# Side chains at the interface of an antibody and an ACT domain

The target is an ACT domain-containing protein from Aliidongia.

Target sequence: MSTDTVRLDADRVALLEQAQLEQTQTVTACFAVRAAADPGSLPRILELFAKRGLVPSSVQARLTGGAESALSVDLQVGGMEPALVEVVAESLRQIWVVERVLTAEVLPARVA

Starting antibody Fv, numbered sequentially along each chain: VH: EVQLQQSGPVLVKPGASVKISCKASGYTFTDYRMHWVRQSNGKSLEWIGRIEPEDGKASYKHNFKDKASLTVDKSSSTAYMELHSLTSEDSAVYYCARNPLRYWGQGTTLTVSS VL: QAVVTQESALTTSPGETVTLTCRSSTGAVTHDDDFNWVQEKPDHLFTGLIAGTSYRSPGVPARFSGSLIGDKAALTITGAQTEDEAIYFCALGPQSPPVFGGGTKLTVL

Co-folded model of the target and the binder:
């Protein structure tokens, strides 16, 4: 009885730890940012991720044409909680040189 | 040509509410945030708030959270600012300006007089 | 809240180069800072000149340039013209909320 009770407690802890890991599912977030073509635009955008301890898995920046020159910045950031994605997007929208921010989320990898 | 056309001057008594319009033309309205700024006597400029035309989300300077309400009408490319509970301290010229403050409306003079 | 400080007035002559500065009470202005230069001409005619560090809005004359000089944001007019007589505001932000300086009255004699 005592030995079985100890094993059940350890098994329950392992199951709870597994459930907590599954409940902390994260997404890969994609941010499409249009900004003014200014030398400070890209550093300003990247600082928001750095301040939150986020390392983008990819960053692609290119100048785009049109009536007004713009910097198009596409970022992918893995391991983000879904609620944080919108927080980061709103922070980006508060930057003068950032004109527009679009987000998309890649569905979480299945836990298999 | 980008233009921001604001509604005309307003004279009201203390306690009134007013709604100022800002009609945008010459660009895609939903592509740029709209700011609202006021200029009081003596040249001071004060930022009031901004609104995202795409989804209508607005943010405000702390002291304007209960004073101003920002809205947009995407179908008419028009931004609105409603000012509430006016006092003589709210007398100023109010401007809409497209992010990053490149294009400004002509201003709307608000006079609150008892 | 930060205080943004500008020269109250500057005088220049046509053809001269003049530099207006903008400083923040919270520290040095750097390339990571997000600021604006706005021109006010008579009858409340406002237009933006420079955003970020040096982005010149389309249609703004090339004689206007933005930069960092030391720990300040700077607006330089290379070859000032009489029509440049105006009030110039610097705005720092918009991390929240944006803060305007008191403006610099530029006289071109």

All structures and outcomes here were computed rather than measured, with each effect judged by comparing predicted interfaces.

## The heavy chain and the target's W96 loop

Following heavy R33M and N99H, predicted binding to the target was greatly enhanced. In CDR-H1, R33 had hydrogen-bonded to the backbone of target R93, I95 and V98. M33 instead lay against target R93 and E99 and made a backbone-to-backbone hydrogen bond with E99. In CDR-H3, H99 kept the asparagine's bond to the target W96 backbone, added one to V98, and rested against W96 and E99.

Removing a positive charge beside target R93 may have helped, as may a ring that can both hydrogen-bond and fill space, but neither swap was tested alone. This mutant became the working design.

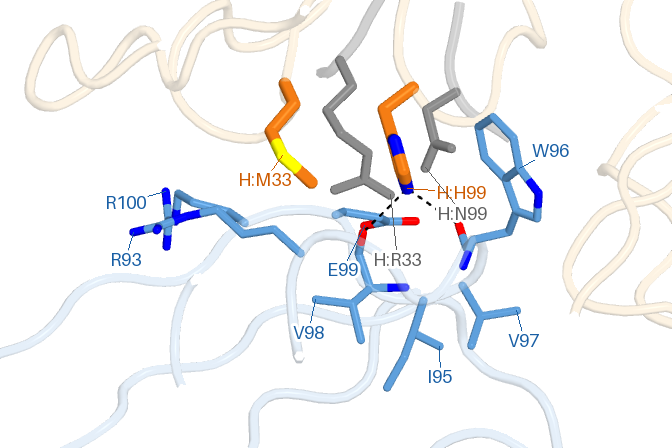
Heavy R33M and N99H beside target R93 and I95 through R100, with old side chains in gray, new ones in orange and target residues in blue. Only one of the repeated predictions is pictured each time, with dashes for its possible hydrogen bonds; the text goes by what most predictions agree on, which may be fewer bonds.

## The light chain's face

When light D32R was introduced into the working design, predicted binding declined sharply. This CDR-L1 aspartate had formed a salt bridge with target K51 while sitting near the like-charged E47. Arginine paired with E47 but gave up K51. The target helix there also carries R44, so an extra positive charge may have been unwelcome. The swap was dropped.

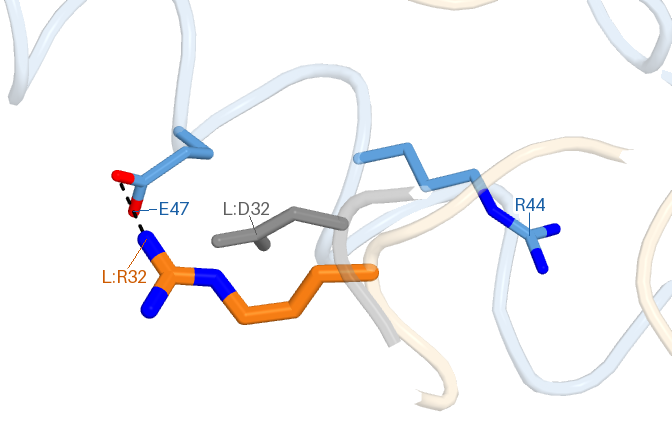
Light D32R near target R44 and E47, with the old binder laid onto the new pose.

Light N36H, A51L and P58M together made a far worse binder in the prediction. H36 in CDR-L1 touched target W96 as the asparagine had. Framework A51 had grazed target W96 and V97, whereas leucine found no lasting contact, and M58 in CDR-L2 only brushed target A67. Light Y55 also lost touch with target A36. Larger side chains may have crowded the space around W96, though no single swap could be blamed, and none was kept.

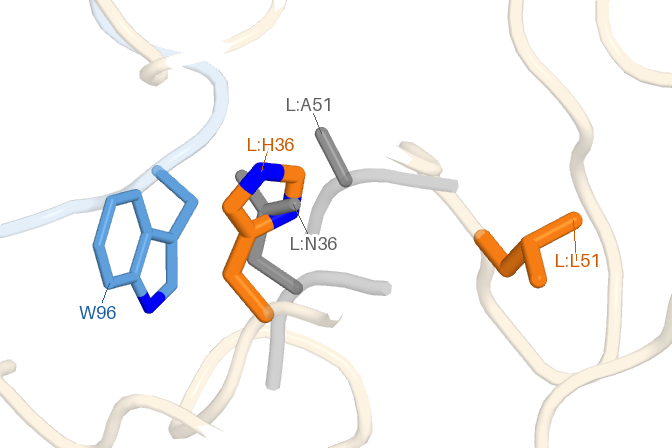
Light N36H and A51L around target W96.

Predicted binding strength for the light Q95S mutant seemed level with the working design. Glutamine and serine at this CDR-L3 position both just skimmed target Q94, so shortening the side chain had little to disturb. The working design kept its glutamine.

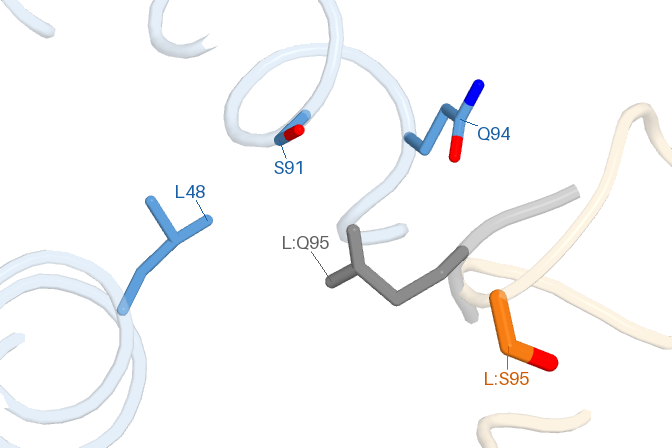
Light Q95S with target L48, S91 and Q94.

Following light F35A, modelled binding was essentially unaltered. The CDR-L1 phenylalanine had only a glancing contact with target W96. Alanine lost it, while heavy H35 came up against the tryptophan. The large ring apparently contributed little to the interface, and the swap was not adopted.

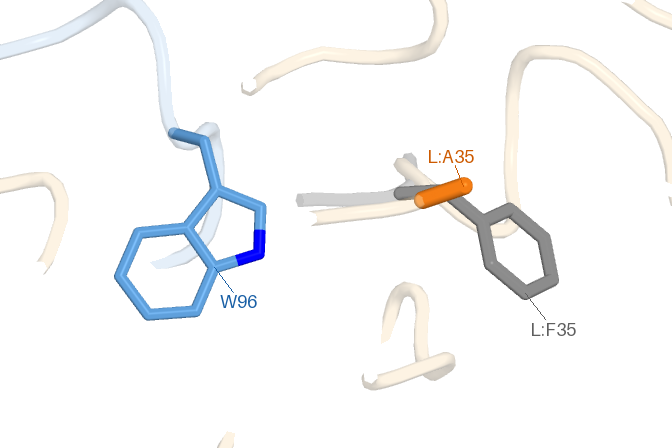
Light F35A beside target W96.

## Around target R93 and W96

When heavy E52Y and H99L were introduced, predicted binding fell steeply. E52 in CDR-H2 had formed a salt bridge with target R93, lain against R100 and hydrogen-bonded to the V101 backbone. H99 had bonded to the backbone of target W96 and V98. The mutant could not be placed reliably on the target, so its contacts could not be read. Tyrosine lacks the charge and leucine the hydrogen-bonding groups, and either loss could have mattered. Both swaps were discarded.

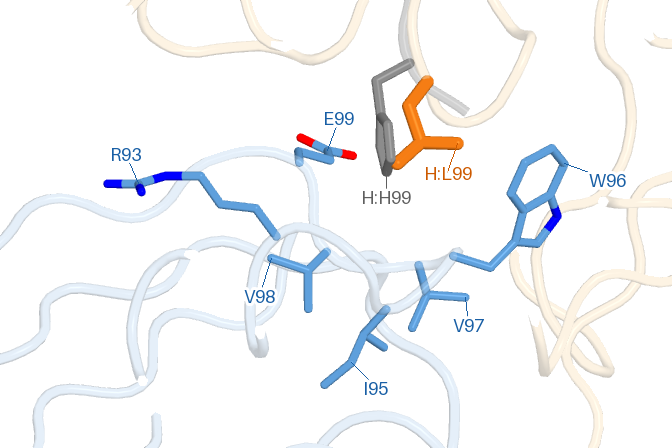
Heavy H99L with target R93 and I95 through E99.

Heavy Y103F with light D34Q and F35Y brought no real change in predicted binding. In CDR-L1, Q34 gave up the aspartate's salt bridge to target R44 but still leaned on that residue, and it hydrogen-bonded to the backbone of target Q94 and W96. Light Y35 grazed target W96 as before, and heavy F103 in CDR-H3 lost a faint contact with target E68. The R44 salt bridge thus looked replaceable, at least in this combination. The working design stayed as it was.

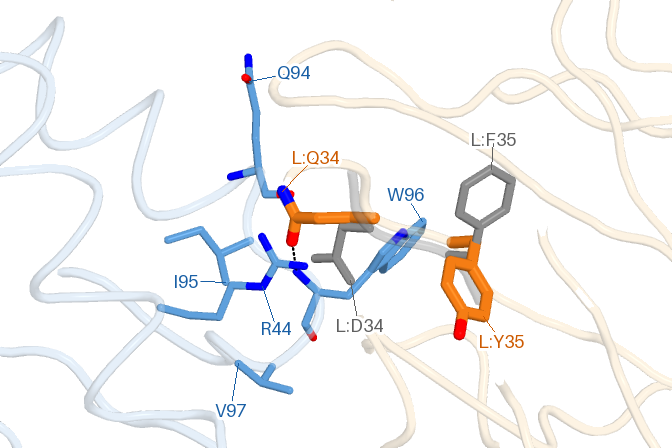
Light D34Q and F35Y near target R44 and Q94 through V97.

For heavy R50Q, E52Y and L101I, computed binding seemed weaker than for the working design. In CDR-H2, Q50 lost the arginine's salt bridge to target E90, and Y52 traded the salt bridge with target R93 for a hydrogen bond. I101 in CDR-H3 met target W96 just as leucine had. The pose shifted, and heavy D31 lost its salt bridge to target R34. The broken charge pairs offered a plausible explanation, and the mutant was set aside.

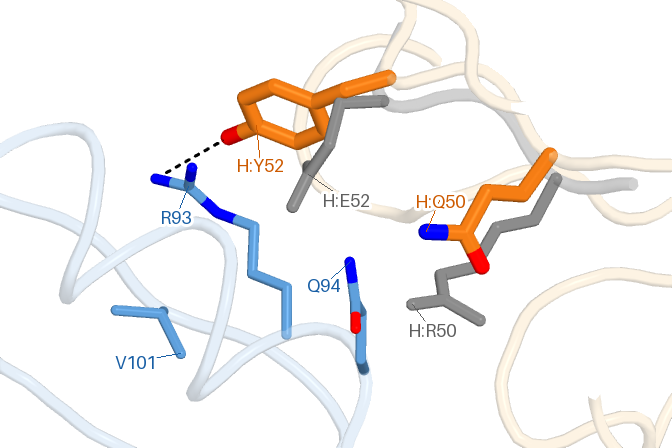
Heavy R50Q and E52Y near target R93, Q94 and V101, with the old binder laid onto the new pose.

## CDR-H1 and its neighbors

Following heavy Y32F, predicted binding was enhanced. The CDR-H1 tyrosine had hydrogen-bonded to target R34 and E68 and rested against E99. Phenylalanine, lacking the hydroxyl, lost those bonds and settled against both E68 and E99. A hydroxyl must shed water to enter an interface, and its bonds here may not have repaid that cost. F32 joined the working design.

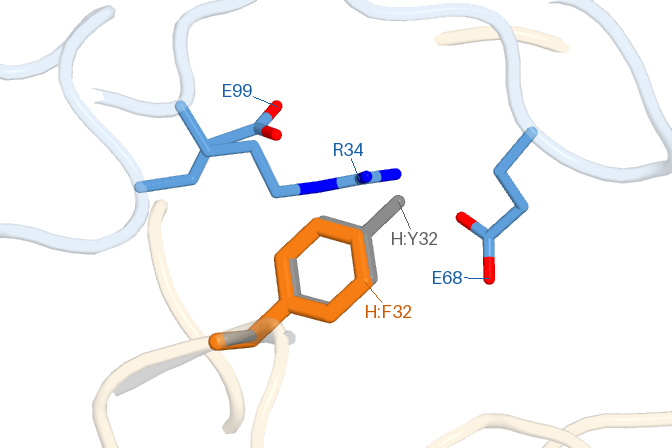
Heavy Y32F among target R34, E68 and E99.

When heavy H35M and E52D were introduced, modelled binding dropped markedly. M35 in CDR-H1 made fuller contact with target W96 than histidine had. D52 kept the negative charge but, one carbon shorter, scarcely reached target R93, R100 or V101, losing the salt bridge and the backbone hydrogen bond. This suggested that position 52 needs length as well as charge, although the methionine could also have been responsible. Neither swap was retained.

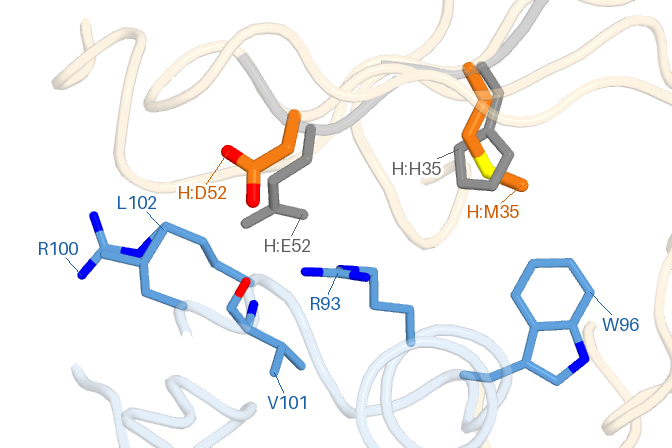
Heavy H35M and E52D with target R93, W96, R100, V101 and L102.

## CDR-L1, CDR-L3 and the target helices

Light D33Y, Q95S and P97G gave a better predicted binder. D33 in CDR-L1 had made no consistent contact. Tyrosine reached target D38, G40, R44 and V97, hydrogen-bonding to D38 and the G40 backbone, while its own backbone bonded to that of W96. In CDR-L3, the S95 backbone bonded to target Q94, which G97 just brushed.

Nearby, light H31 gained a hydrogen bond to target E47, and light D34 let go of W96. The tyrosine was the most visible change, but the gain belonged to the set, and all three swaps entered the working design.

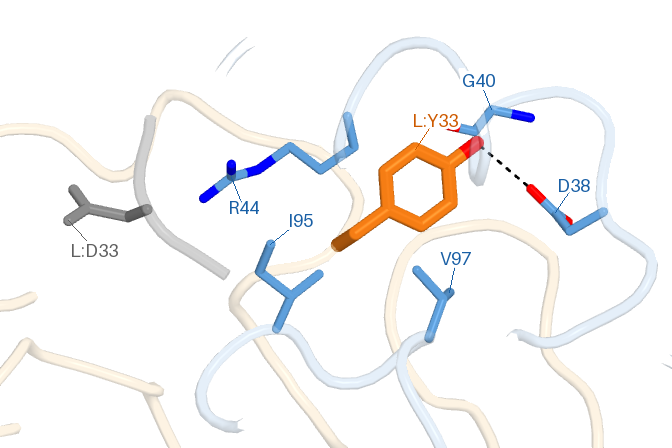
Light D33Y with target D38, G40, R44, I95 and V97, with the old binder laid onto the new pose.

Predicted binding for the light L92M mutant seemed on a par with the working design. Neither side chain at this CDR-L3 position held a contact with the target. Light Y33 lost its interactions with target D38 and the W96 backbone, while light Y55 moved against D38, perhaps compensating. Leucine stayed.

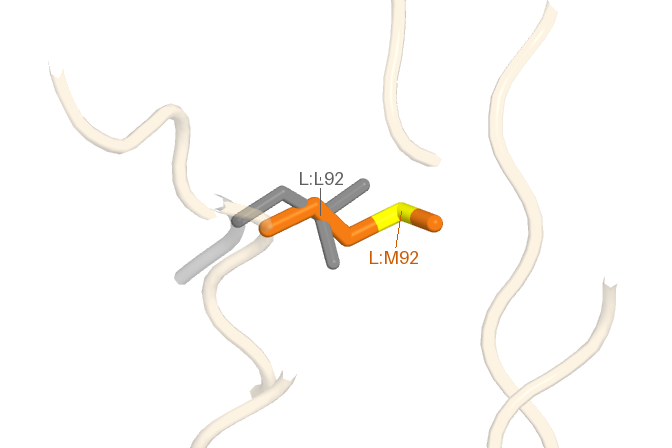
Light L92M, with no target residue close enough to be drawn.

Following light Y33N and P94R, computed binding was about the same. Asparagine kept none of the tyrosine's target contacts, and R94 in CDR-L3 only skimmed target Q94, as proline had. The contacts did not explain why this cost nothing, and the result cautioned against crediting Y33 alone for the earlier gain. The swaps were not carried forward.

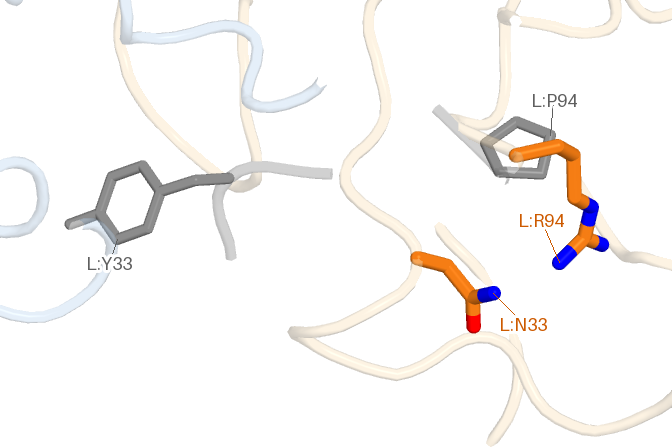
Light Y33N and P94R, with the old binder laid onto the new pose and no target residue near enough to be drawn.

## On either side of target R93 and Q94

When heavy M33T and light S95Q were introduced, predicted binding declined. Threonine hydrogen-bonded to the target E99 backbone but lost the methionine's close fit against R93 and E99. Light Q95 kept the backbone bond to target Q94, while light Y55 slipped off W96. Since glutamine and serine had been interchangeable at light 95 in an earlier background, the shorter heavy side chain was the likelier cause. Both swaps were rejected.

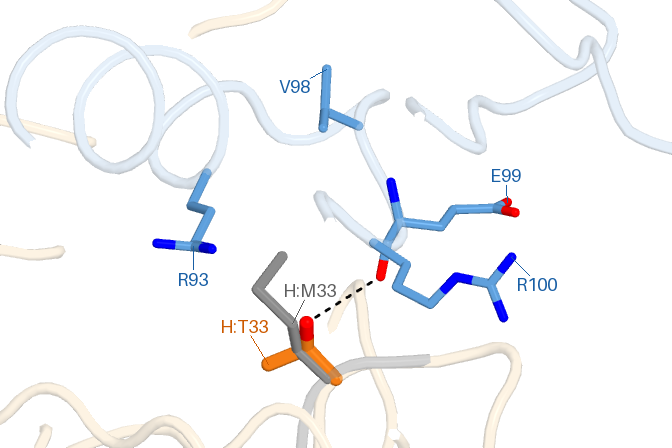
Heavy M33T beside target R93, V98, E99 and R100.

Light S96Q made no appreciable difference to predicted binding. Both side chains at this CDR-L3 position only grazed target Q94, and a new hydrogen bond from light H31 to target R44 brought no evident benefit. Serine was kept.

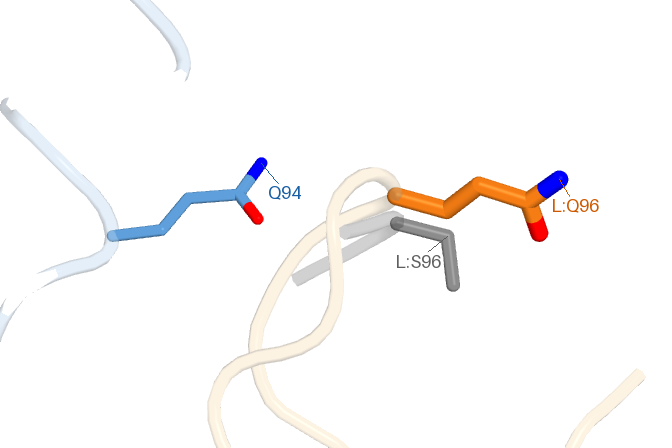
Light S96Q next to target Q94.

## What this target wants from a binder

The best design carried heavy Y32F, R33M and N99H with light D33Y, Q95S and P97G. It had a confidently modelled interface and was predicted to bind far better than the starting antibody.

Final sequence: VH: EVQLQQSGPVLVKPGASVKISCKASGYTFTDFMMHWVRQSNGKSLEWIGRIEPEDGKASYKHNFKDKASLTVDKSSSTAYMELHSLTSEDSAVYYCARHPLRYWGQGTTLTVSS VL: QAVVTQESALTTSPGETVTLTCRSSTGAVTHDYDFNWVQEKPDHLFTGLIAGTSYRSPGVPARFSGSLIGDKAALTITGAQTEDEAIYFCALGPSSGPVFGGGTKLTVL

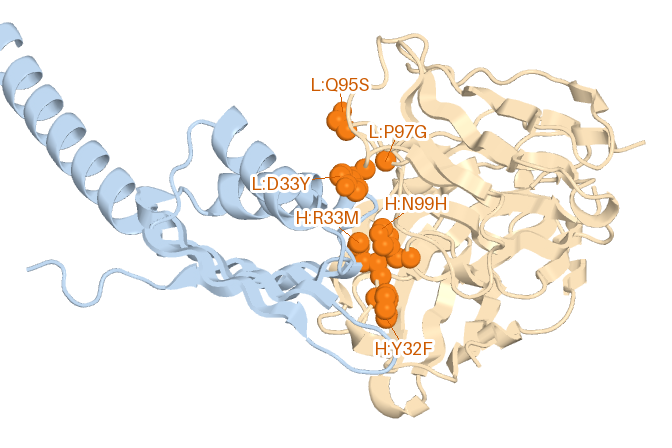
The whole final complex, with the target in pale blue, the binder in pale orange and side chains that differ from the start as orange spheres.

The predictions favored a close fit around target W96, provided by heavy H99, P100 and L101 and light N36, A51, Y55, A91 and P98. Heavy 99 did best with histidine, which could also hydrogen-bond to the target loop's backbone. Beside target R93, E99 and E68, the preference was for nonpolar side chains: a long, flexible methionine at heavy 33 and phenylalanine at heavy 32.

Around that center, the favored designs kept complementary charges, with heavy E52 facing target R93, heavy R50 facing E90, and heavy D31 facing R34 and R100. Tyrosine at light 33 broadened the interface without proving essential, and light 35, 92, 95 and 96 tolerated the swaps tried.

The clearest thing to avoid was arginine at light 32. With less certainty, because the swaps came in groups, the predictions also argued against shortening or neutralizing heavy E52, shortening heavy M33, removing the polar ring at heavy 99, and adding bulk at light 36 and 51 beside target W96.